An antibody Fv against an FMN-dependent NADH:quinone oxidoreductase

A phenylalanine, set on a strand among arginines and aspartates, marks the site studied here on the FMN-dependent NADH:quinone oxidoreductase of Trichlorobacter lovleyi. Neighbouring helices and loops complete the surface. Every structure and outcome below comes from computation, and none from experiment.

Target: MANILYITCNLKPREQSRSLTIGNEFLKRYSERHPEDRIDFLDLYRDPIQRIDTDVLNGWGKLRTGASFDLLSEDEVRKIGRIGALADQFVATDKYVFVTPMWNLGFPAELKMYIDTVCVVGKTFTYTESGAVGLLRGMGKKCLHIHSCGGFHCGSADDHSVPYLKSVMNFMGIEDFRSVVVEGMDALPHRAEEFMDKALAESREAAALF

Starting Fv: VH: EVQLQESGPSLVKPSQTLSLTCSVTGDSITYGDWSWIRKFPGNKLEYMGYINAGGKALYHPSLKSRISITRDTSKNQHYLQLSSVTTEDTATYYCANLSYGYWGEGTLVTVSA VL: DIVLTQSPATLSVTPGDSVSLSCRASQSVGQRLHWYQQKSHESPRLLIKYASQLESGIPSRFSGSGSGTDFTLSINSVETEDFGMYFCQQSSQFPYTFGGGTKLEIK

Computed backbone of the complex, before any changes:
């Protein structure tokens, strides 16, 4: 039995979103094969993500100097606690699925805010004499990135979405990273159904291997 | 906005099968896990089971010999069947999607002769 | 099955009071502990998910804390609409289970 975290950052209704449609096909096939696995859903537009702000930085600063939690303000405790809870959820997860549209050669800003909350010293990475090292390596954790693009950007220097997420997951020690990407949906609209059919097939294959 | 509505008989005789329908609007039942939960007299809640995105159901072990959760995706409905009911099955039955905090209004089912 | 024990069974308070409700698990549930409110003649309403994550649309006077086996729901300055039943629920191990509830009532 595995714990899966299914992370979405889409504002469109599911039937109007290419990435959510591909993600749902993954979920359907995965749930058929692994009915005992737990899937936790995290919608980054619905679930509050604690932005790193002055209270967070100040509270972390106090903790680094050895201050007890009792010396933090109420806002500092609440905000740092929220980040810690999200990071603990991330650490406790076995398999991660990110479902994102490409916005401006990346993904929506809410995913970056989430990444900021889960990259936490002492929980997902730490410092050694030779630099930062991920704490999640060797645990068999897996990541799948389901990503949709209107144009053709995957594999180019312009792509700051799939490579970035891969780098951050690897930074934390999660090295089994795969992607299902649908491209060209707006650039070649007469072939959109073909591109979507291919991505749906890849999604089903990913679910079989994940 | 997502709405869930339970429907079915409010009175069932012992040894019969209790059958309930959950009608869902505002989201597809092929996304996420869709549950049945009951509240007994005295405010005890029991998680009965769910049907997942792939159409597979998991059941509370104490009910597994008597329970069936199924769905019809074309109607966007899922169903509870509980066989061989006794008066101890008298409860308010809810359908829910706990990942998003969606609950139906609940329907009281009384099991009596 | 994981047993969730809620205490107290009943809390009688005046609007404006601050209260804490306890939920204790028979074994560790990590952070997979959720809090619901149920008012008379209404369906349960999710307040807190994953121990401390406030659900969208829930007033900030509600907060949750704890991990493992000991969890607390806090209400800062109870309002008249807060009276009703409160349940904890764990999603760590199937079958998922609910606590017996705490009734919050007007004094």
């Amino acid at each position: 039995m595995a714990n899966i975290l299914y992370i979405t950052c889409n504002l469109k209704p599911r039937e109007q979103s290419r990435s959510l449609t591909i993600g749902n096909e993954f979920l359907k096939r995965y749930s058929e094969r692994h009915p005992e696995d737990r899937i936790d859903f995290l919608d980054l537009y619905r679930d509050p993500i604690q932005r790193i702000d002055t209270d967070v930085l100040n509270g972390w600063g106090k903790l680094r100097t050895g201050a007890s939690f009792d010396l933090l303000s109420e806002d500092e405790v609440r905000k740092i606690g929220r980040i810690g809870a999200l990071a603990d959820q991330f650490v406790a997860t076995d398999k991660y699925v990110f479902v994102t549209p490409m916005w401006n050669l990346g993904f929506p800003a809410e995913l970056k805010m989430y990444i900021d909350t889960v990259c936490v010293v002492g929980k997902t990475f730490t410092y050694t004499e030779s630099g930062a090292v991920g704490l999640l390596r060797g645990m068999g954790k897996k990541c799948l990135h389901i990503h949709s693009c209107g144009g053709f950007h995957c594999g180019s220097a312009d792509d700051h979405s799939v490579p970035y997420l891969k780098s951050v997951m690897n930074f934390m020690g999660i090295e089994d990273f795969r992607s299902v990407v649908v491209e060209g949906m707006d650039a070649l609209p007469h072939r959109a159904e073909e591109f979507m059919d291919k991505a749906l097939a890849e999604s089903r294959e990913a679910a079989a291997l994940f | 906005e997502v709405q869930l509505q339970e429907s079915g008989p409010s009175l069932v005789k012992p040894s019969q099968t209790l059958s309930l329908t959950c009608s869902v609007t505002g989201d597809s039942i092929t996304y996420g896990d869709w549950s049945w939960i009951r509240k007994f007299p005295g405010n005890k809640l029991e998680y009965m089971g769910y049907i997942n995105a792939g159409g597979k159901a998991l059941y509370h072990p104490s009910l597994k010999s008597r329970i069936s959760i199924t769905r019809d995706t074309s109607k966007n409905q899922h169903y509870l069947q509980l066989s061989s009911v006794t008066t101890e099955d008298t409860a308010t039955y809810y359908c829910a999607n706990l990942s998003y905090g969606y609950w139906g209004e609940g329907t009281l089912v009384t099991v009596s002769a | 099955d994981i047993v969730l024990t809620q205490s107290p069974a009943t809390l009688s308070v005046t609007p404006g009071d601050s209260v804490s409700l306890s939920c204790r698990a028979s074994q560790s549930v990590g952070q997979r502990l959720h809090w619901y409110q149920q008012k008379s003649h209404e369906s349960p309403r999710l307040l807190i998910k994953y121990a401390s994550q406030l659900e969208s649309g829930i007033p900030s006077r509600f907060s949750g804390s704890g991990s493992g086996t000991d969890f607390t729901l806090s209400i800062n300055s109870v309002e008249t609409e807060d009276f009703g039943m409160y349940f904890c629920q764990q999603s760590s191990q199937f079958p998922y289970t609910f606590g017996g509830g705490t009734k919050l009532e007007i004094k």

Residues are numbered sequentially along each chain, not by an antibody scheme. Binder residues are marked heavy-chain or light-chain, and their contact partners belong to the target. Each round alters the template, the best design so far, and is compared with it.

Round 1. Light-chain Y50L replaces a CDR-L2 tyrosine that rests against the target's Asp40 and hydrogen-bonds to it. With this substitution, the predicted association with the target deteriorates, and the template stays. The leucine touches Gln89 instead of Asp40, and the heavy chain loses some contact with Arg14. A branched side chain probably cannot cover Asp40 as the ring does, though the hydroxyl has gone too.

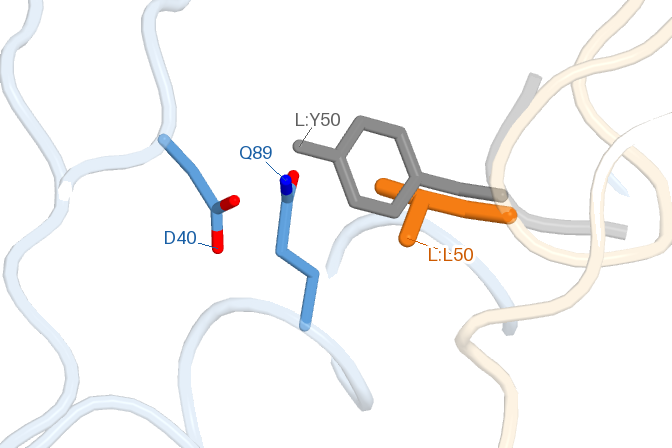
Light-chain Y50L beside target Asp40 and Gln89, with the old side chain in gray, the new one in orange and target residues in blue. Throughout, dashed lines are the polar contacts of just the one model drawn; a bond that most other predictions lack is treated as absent in the text.

Round 2. Heavy-chain A53P alters a CDR-H2 alanine that touches only Leu27, on a target helix. The computed affinity rises, and the variant becomes the template. Proline keeps Leu27 and adds Lys28 and Ser31. Elsewhere, a backbone hydrogen bond to Arg38 appears, while hydrogen bonds to Arg14 and Arg46 drop out. The compact ring plausibly fits the helix face more fully, and may also stiffen the loop.

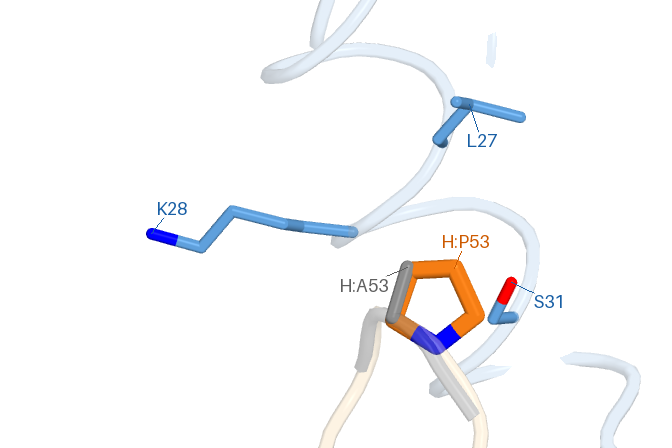
Heavy-chain A53P with target Leu27, Lys28 and Ser31.

Round 3. Heavy-chain P53F puts an aromatic ring in place of that proline, which lies on Leu27, Lys28 and Ser31. In the model it hurts binding, so proline is retained. Phenylalanine reaches past Leu27 to Ile39 and Phe41 but gives up Lys28 and Ser31, and contacts with Arg14 and Arg38 are lost elsewhere. A snug fit along the helix seems to matter more here than added hydrophobic bulk.

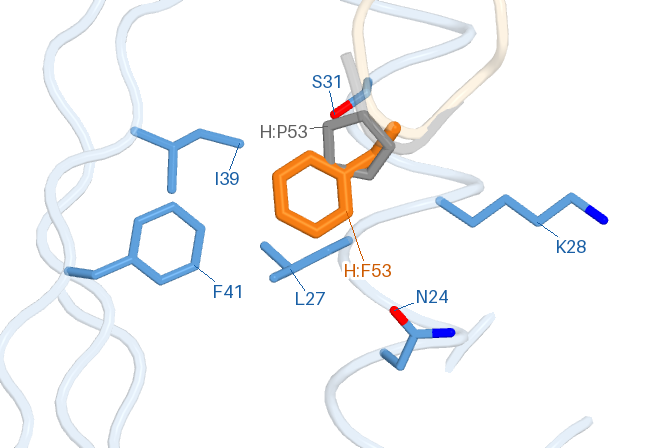
Heavy-chain P53F with target Leu27, Lys28, Ser31, Ile39 and Phe41.

Round 4. Heavy-chain L58S shortens a CDR-H2 leucine that leans on Pro35 in a target loop. The variant shows reduced predicted binding and is set aside. Serine makes no lasting contact, presumably being too short and polar to cover the proline ring.

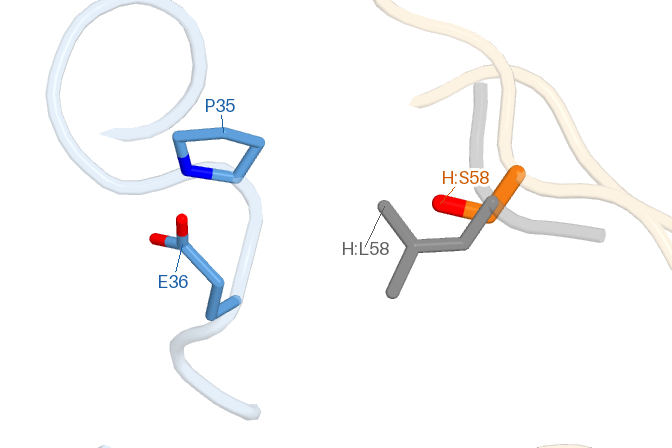
Heavy-chain L58S near target Pro35 and Glu36.

Round 5. Heavy-chain Y100F removes the hydroxyl from a CDR-H3 tyrosine that lies against Phe41 and Arg46 and hydrogen-bonds to Arg46 through its backbone. Should this substitution be made, recognition is expected to improve, and it enters the template. Phenylalanine keeps Phe41 and the backbone bond but no longer rests on Arg46, and contacts with Pro35 and Arg38 lapse elsewhere. These losses do not explain the gain; perhaps the hydroxyl was shedding water without finding a partner in return.

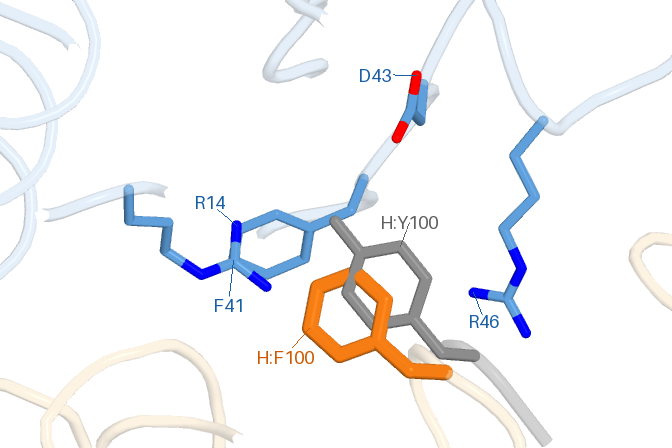
Heavy-chain Y100F with target Arg14, Phe41, Asp43 and Arg46.

Round 6. Heavy-chain S99W comes with light-chain E55Q and S56E. Heavy-chain Ser99 touches Phe41; light-chain Glu55 forms a salt bridge with Arg46 but lies near the like-charged Asp47, and light-chain Ser56 touches Arg46. With all three, the modelled association seems to hold, and the template is unchanged. Tryptophan spreads over Leu27, Ile39 and Phe41, while the salt bridge passes to the new light-chain Glu56. Heavy-chain Tyr31 loses Phe41, however, and heavy-chain Phe100 loses its bond to Arg46. Gains and losses may simply cancel.

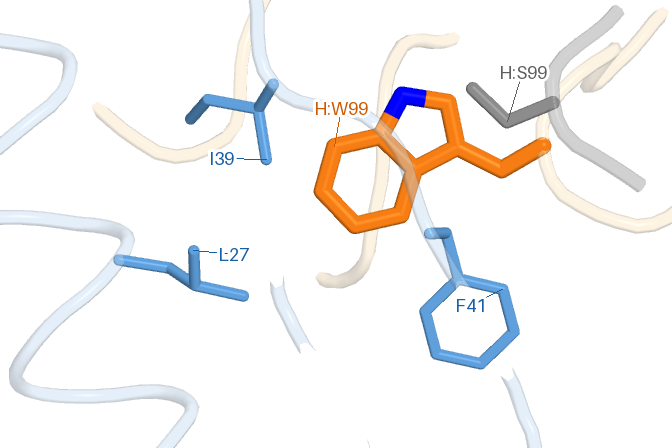
Heavy-chain S99W with target Leu27, Ile39 and Phe41.

Round 7. Heavy-chain S99N is combined with light-chain Q31N and Q53F. The serine touches Phe41, light-chain Gln31 in this template hydrogen-bonds to the target at Ala85 and Gln89, and light-chain Gln53 only grazes Leu42, Leu86 and Gln89. The predicted affinity rises, and all three are carried forward. Heavy-chain Asn99 stays on Phe41, light-chain Asn31 merely brushes Gln89, and light-chain Phe53 settles onto Ala85, Leu86 and Gln89. Covering this largely nonpolar helical patch is an attractive explanation, but no substitution can be credited alone.

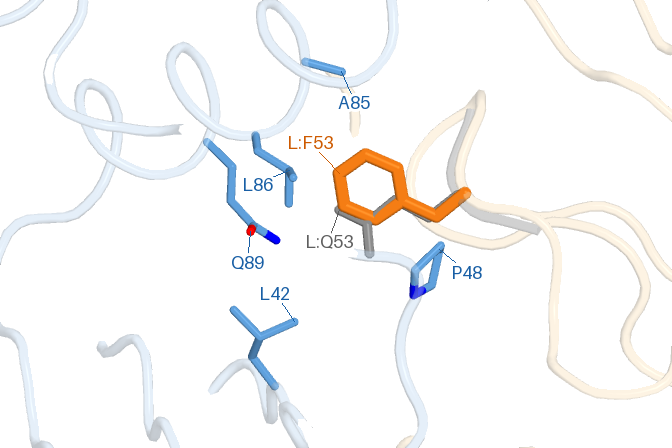
Light-chain Q53F with target Ala85, Leu86 and Gln89.

Round 8. Heavy-chain L58F and Y102F accompany light-chain R32I. The leucine again rests on Pro35, the tyrosine skims Arg46, and the CDR-L1 arginine lies against the like-charged Arg38 while forming a salt bridge with Asp40. Together they are computed to hurt binding, and none is kept. Both phenylalanines reproduce the old contacts, whereas isoleucine keeps Arg38 but forfeits the salt bridge. CDR-H2 also loses Ser31 and Glu32. Either loss could outweigh the relief of charge repulsion.

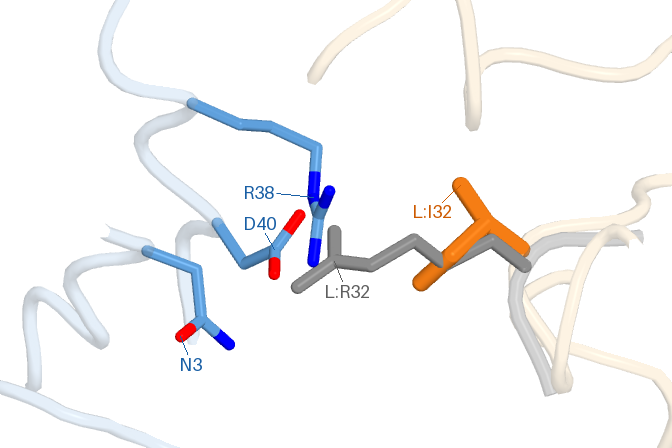
Light-chain R32I with target Asn3, Arg38 and Asp40.

Round 9. Heavy-chain Y31V joins light-chain S92Q and Q93E. The CDR-H1 tyrosine spans Tyr6, Arg14, Leu27 and Phe41 and hydrogen-bonds to Arg14. In CDR-L3, the serine backbone bonds to Arg38, which the glutamine just reaches. This variant shows reduced binding in the prediction, so the template stands. Valine retains only Arg14, light-chain Gln92 preserves the backbone bond, and light-chain Glu93 finds no steady partner. The missing ring is the likeliest cause, although it is not isolated here.

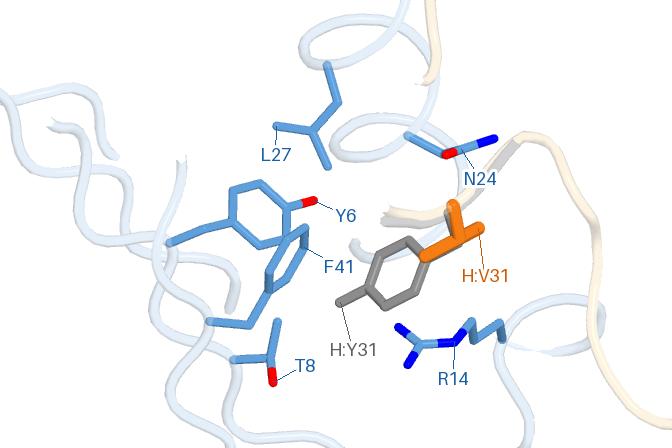
Heavy-chain Y31V with target Tyr6, Arg14, Leu27 and Phe41.

Round 10. Heavy-chain F100L exchanges the ring that sits on Phe41 for an aliphatic side chain. With leucine there, recognition is predicted to deteriorate, and phenylalanine stays. Leucine leaves Phe41 and only skirts Arg14 and Arg46. Hydrophobicity alone appears insufficient without the reach and flat face of a ring.

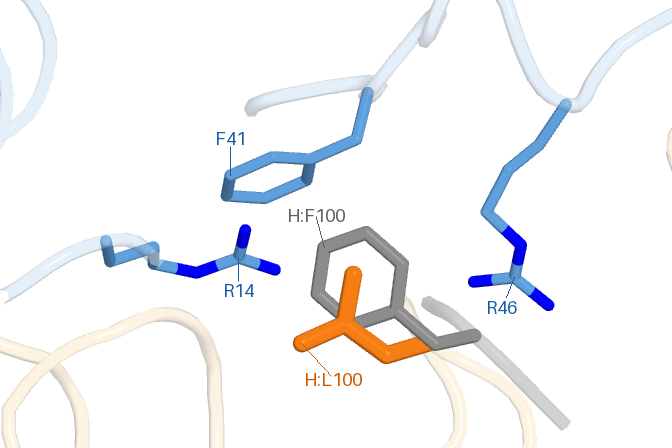
Heavy-chain F100L with target Arg14, Phe41 and Arg46.

Round 11. Heavy-chain Y31K, made alone, replaces the tyrosine that contacts Tyr6, Arg14, Leu27 and Phe41. The modelled association deteriorates sharply, and the substitution is dropped. Lysine holds no stable contact, the Fv shifts on the target, and heavy-chain Asp27 loses its salt bridge to Arg14. As with valine, the ring's broad contact is gone, and a positive charge near Arg14 probably compounds the loss.

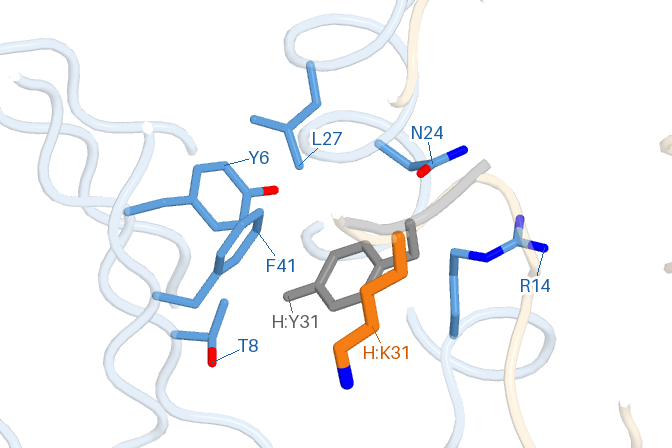
Heavy-chain Y31K with target Tyr6, Arg14, Leu27 and Phe41.

Round 12. Heavy-chain K56H and F100R are made with light-chain F53Y. The lysine lies on Glu32 and Pro35, heavy-chain Phe100 on Phe41, and light-chain Phe53 on Ala85, Leu86 and Gln89. The computed affinity falls steeply, and the template remains. The variant cannot be placed reliably on the target, so no new contacts can be read. An arginine introduced near Arg14 and Arg46 is a reasonable suspect, but the other substitutions may contribute.

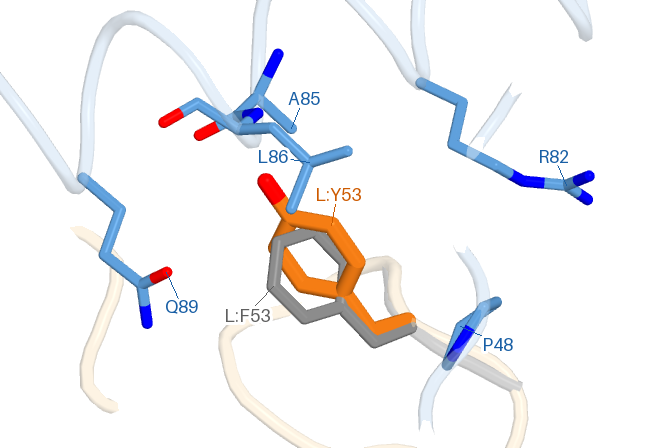
Light-chain F53Y, with the variant laid onto the template's pose, beside target Ala85, Leu86 and Gln89.

Round 13. Light-chain Y50F takes the hydroxyl from the tyrosine that covers and hydrogen-bonds to Asp40. By prediction it neither helps nor hurts binding appreciably, and tyrosine is kept. Phenylalanine still lies on Asp40, without the hydrogen bond. Read alongside the leucine of round 1, this suggests that the ring matters more than its hydroxyl.

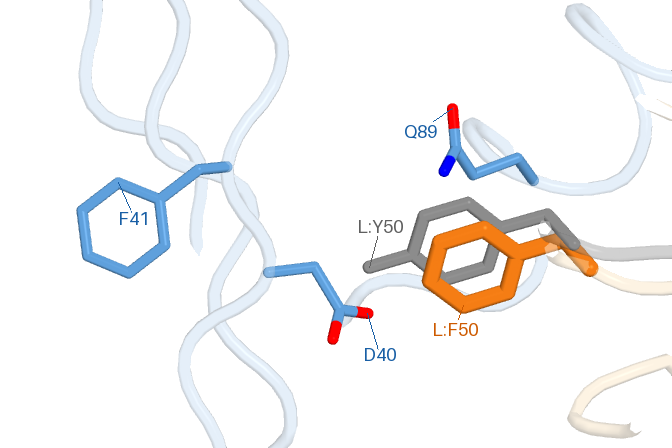
Light-chain Y50F with target Asp40, Phe41 and Gln89.

Round 14. Heavy-chain N52F and P53D are joined by light-chain N31G. Heavy-chain Asn52 touches Ser31 and hydrogen-bonds to its backbone, the proline rests on Leu27, Lys28 and Ser31, and light-chain Asn31 hardly reaches Gln89. The variant shows greatly reduced predicted binding and is discarded. No dependable binding geometry emerges. Bulk in place of a hydrogen bond and a charge beside Leu27 could both disturb the fit to the helix, but the effects cannot be separated.

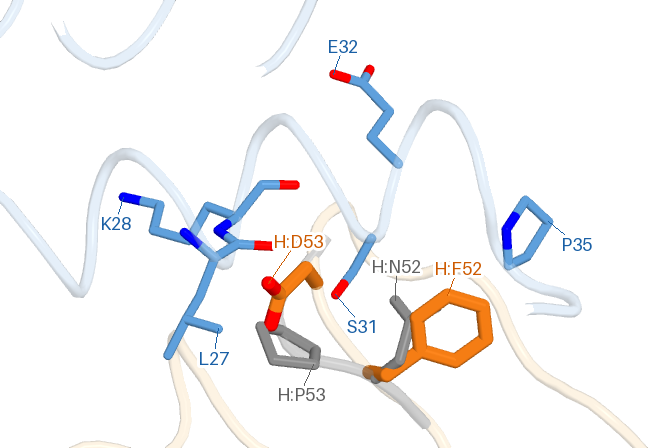
Heavy-chain N52F and P53D, with the variant laid onto the template's pose, beside target Leu27, Lys28, Ser31 and Glu32.

Round 15. Heavy-chain F100Y restores the hydroxyl to the ring lying on Phe41. Should it be restored, recognition is expected to deteriorate, so the template keeps phenylalanine. Tyrosine touches Arg46 as well as Phe41, and heavy-chain Tyr102 regains a hydrogen bond to Arg46. The extra contacts do not account for the outcome, which nevertheless agrees with round 5.

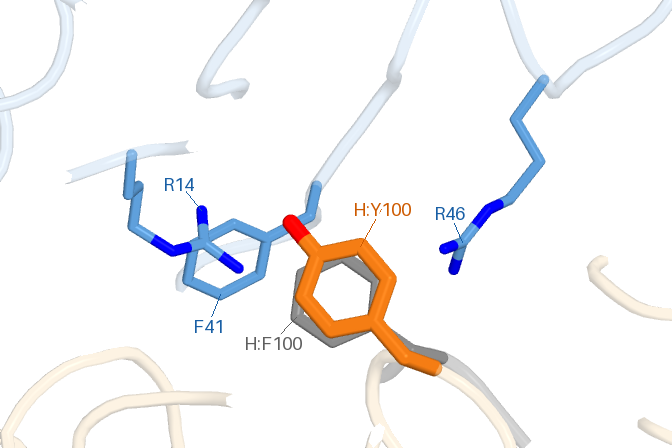
Heavy-chain F100Y with target Arg14, Phe41 and Arg46.

The best design overall is the template from round 7, carrying heavy-chain A53P, S99N and Y100F with light-chain Q31N and Q53F. It is predicted to bind far better than the starting Fv, and its interface is modelled with confidence.

Final Fv: VH: EVQLQESGPSLVKPSQTLSLTCSVTGDSITYGDWSWIRKFPGNKLEYMGYINPGGKALYHPSLKSRISITRDTSKNQHYLQLSSVTTEDTATYYCANLNFGYWGEGTLVTVSA VL: DIVLTQSPATLSVTPGDSVSLSCRASQSVGNRLHWYQQKSHESPRLLIKYASFLESGIPSRFSGSGSGTDFTLSINSVETEDFGMYFCQQSSQFPYTFGGGTKLEIK

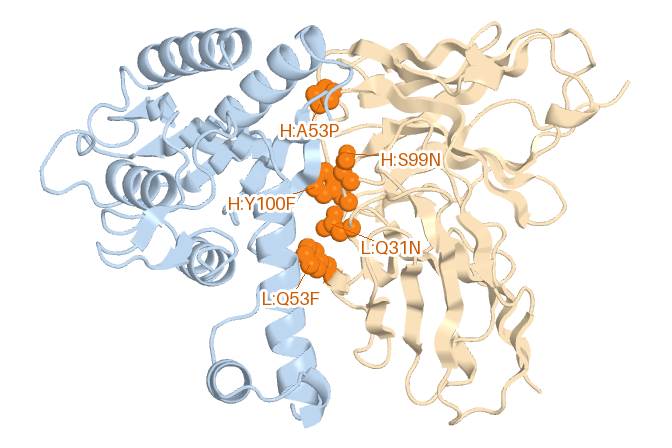
The whole final complex, with the target in pale blue, the binder in pale orange and side chains that differ from the start as orange spheres.

The predictions favor aromatic rings around the target's Phe41 and Asp40: tyrosine at heavy-chain 31, phenylalanine at heavy-chain 100, and either at light-chain 50. They prefer a compact proline at heavy-chain 53 against the Leu27 helix, and leucine over serine at heavy-chain 58 against Pro35. Phenylalanine at light-chain 53 appears to suit the Ala85 and Leu86 patch, though it is never tested alone.

Polar contacts surround these positions in the best model. Heavy-chain Asp27 pairs with Arg14, light-chain Arg32 with Asp40, light-chain Lys49 with Asp47 and light-chain Glu55 with Arg46, while heavy-chain Asn52 bonds to Ser31 and light-chain Ser92 to Arg38. Their individual worth is not established. The predictions argue against replacing the three central rings with aliphatic or positively charged side chains, against a bulky ring at heavy-chain 53, and against a hydroxyl on the ring at heavy-chain 100, even when it brings more contacts.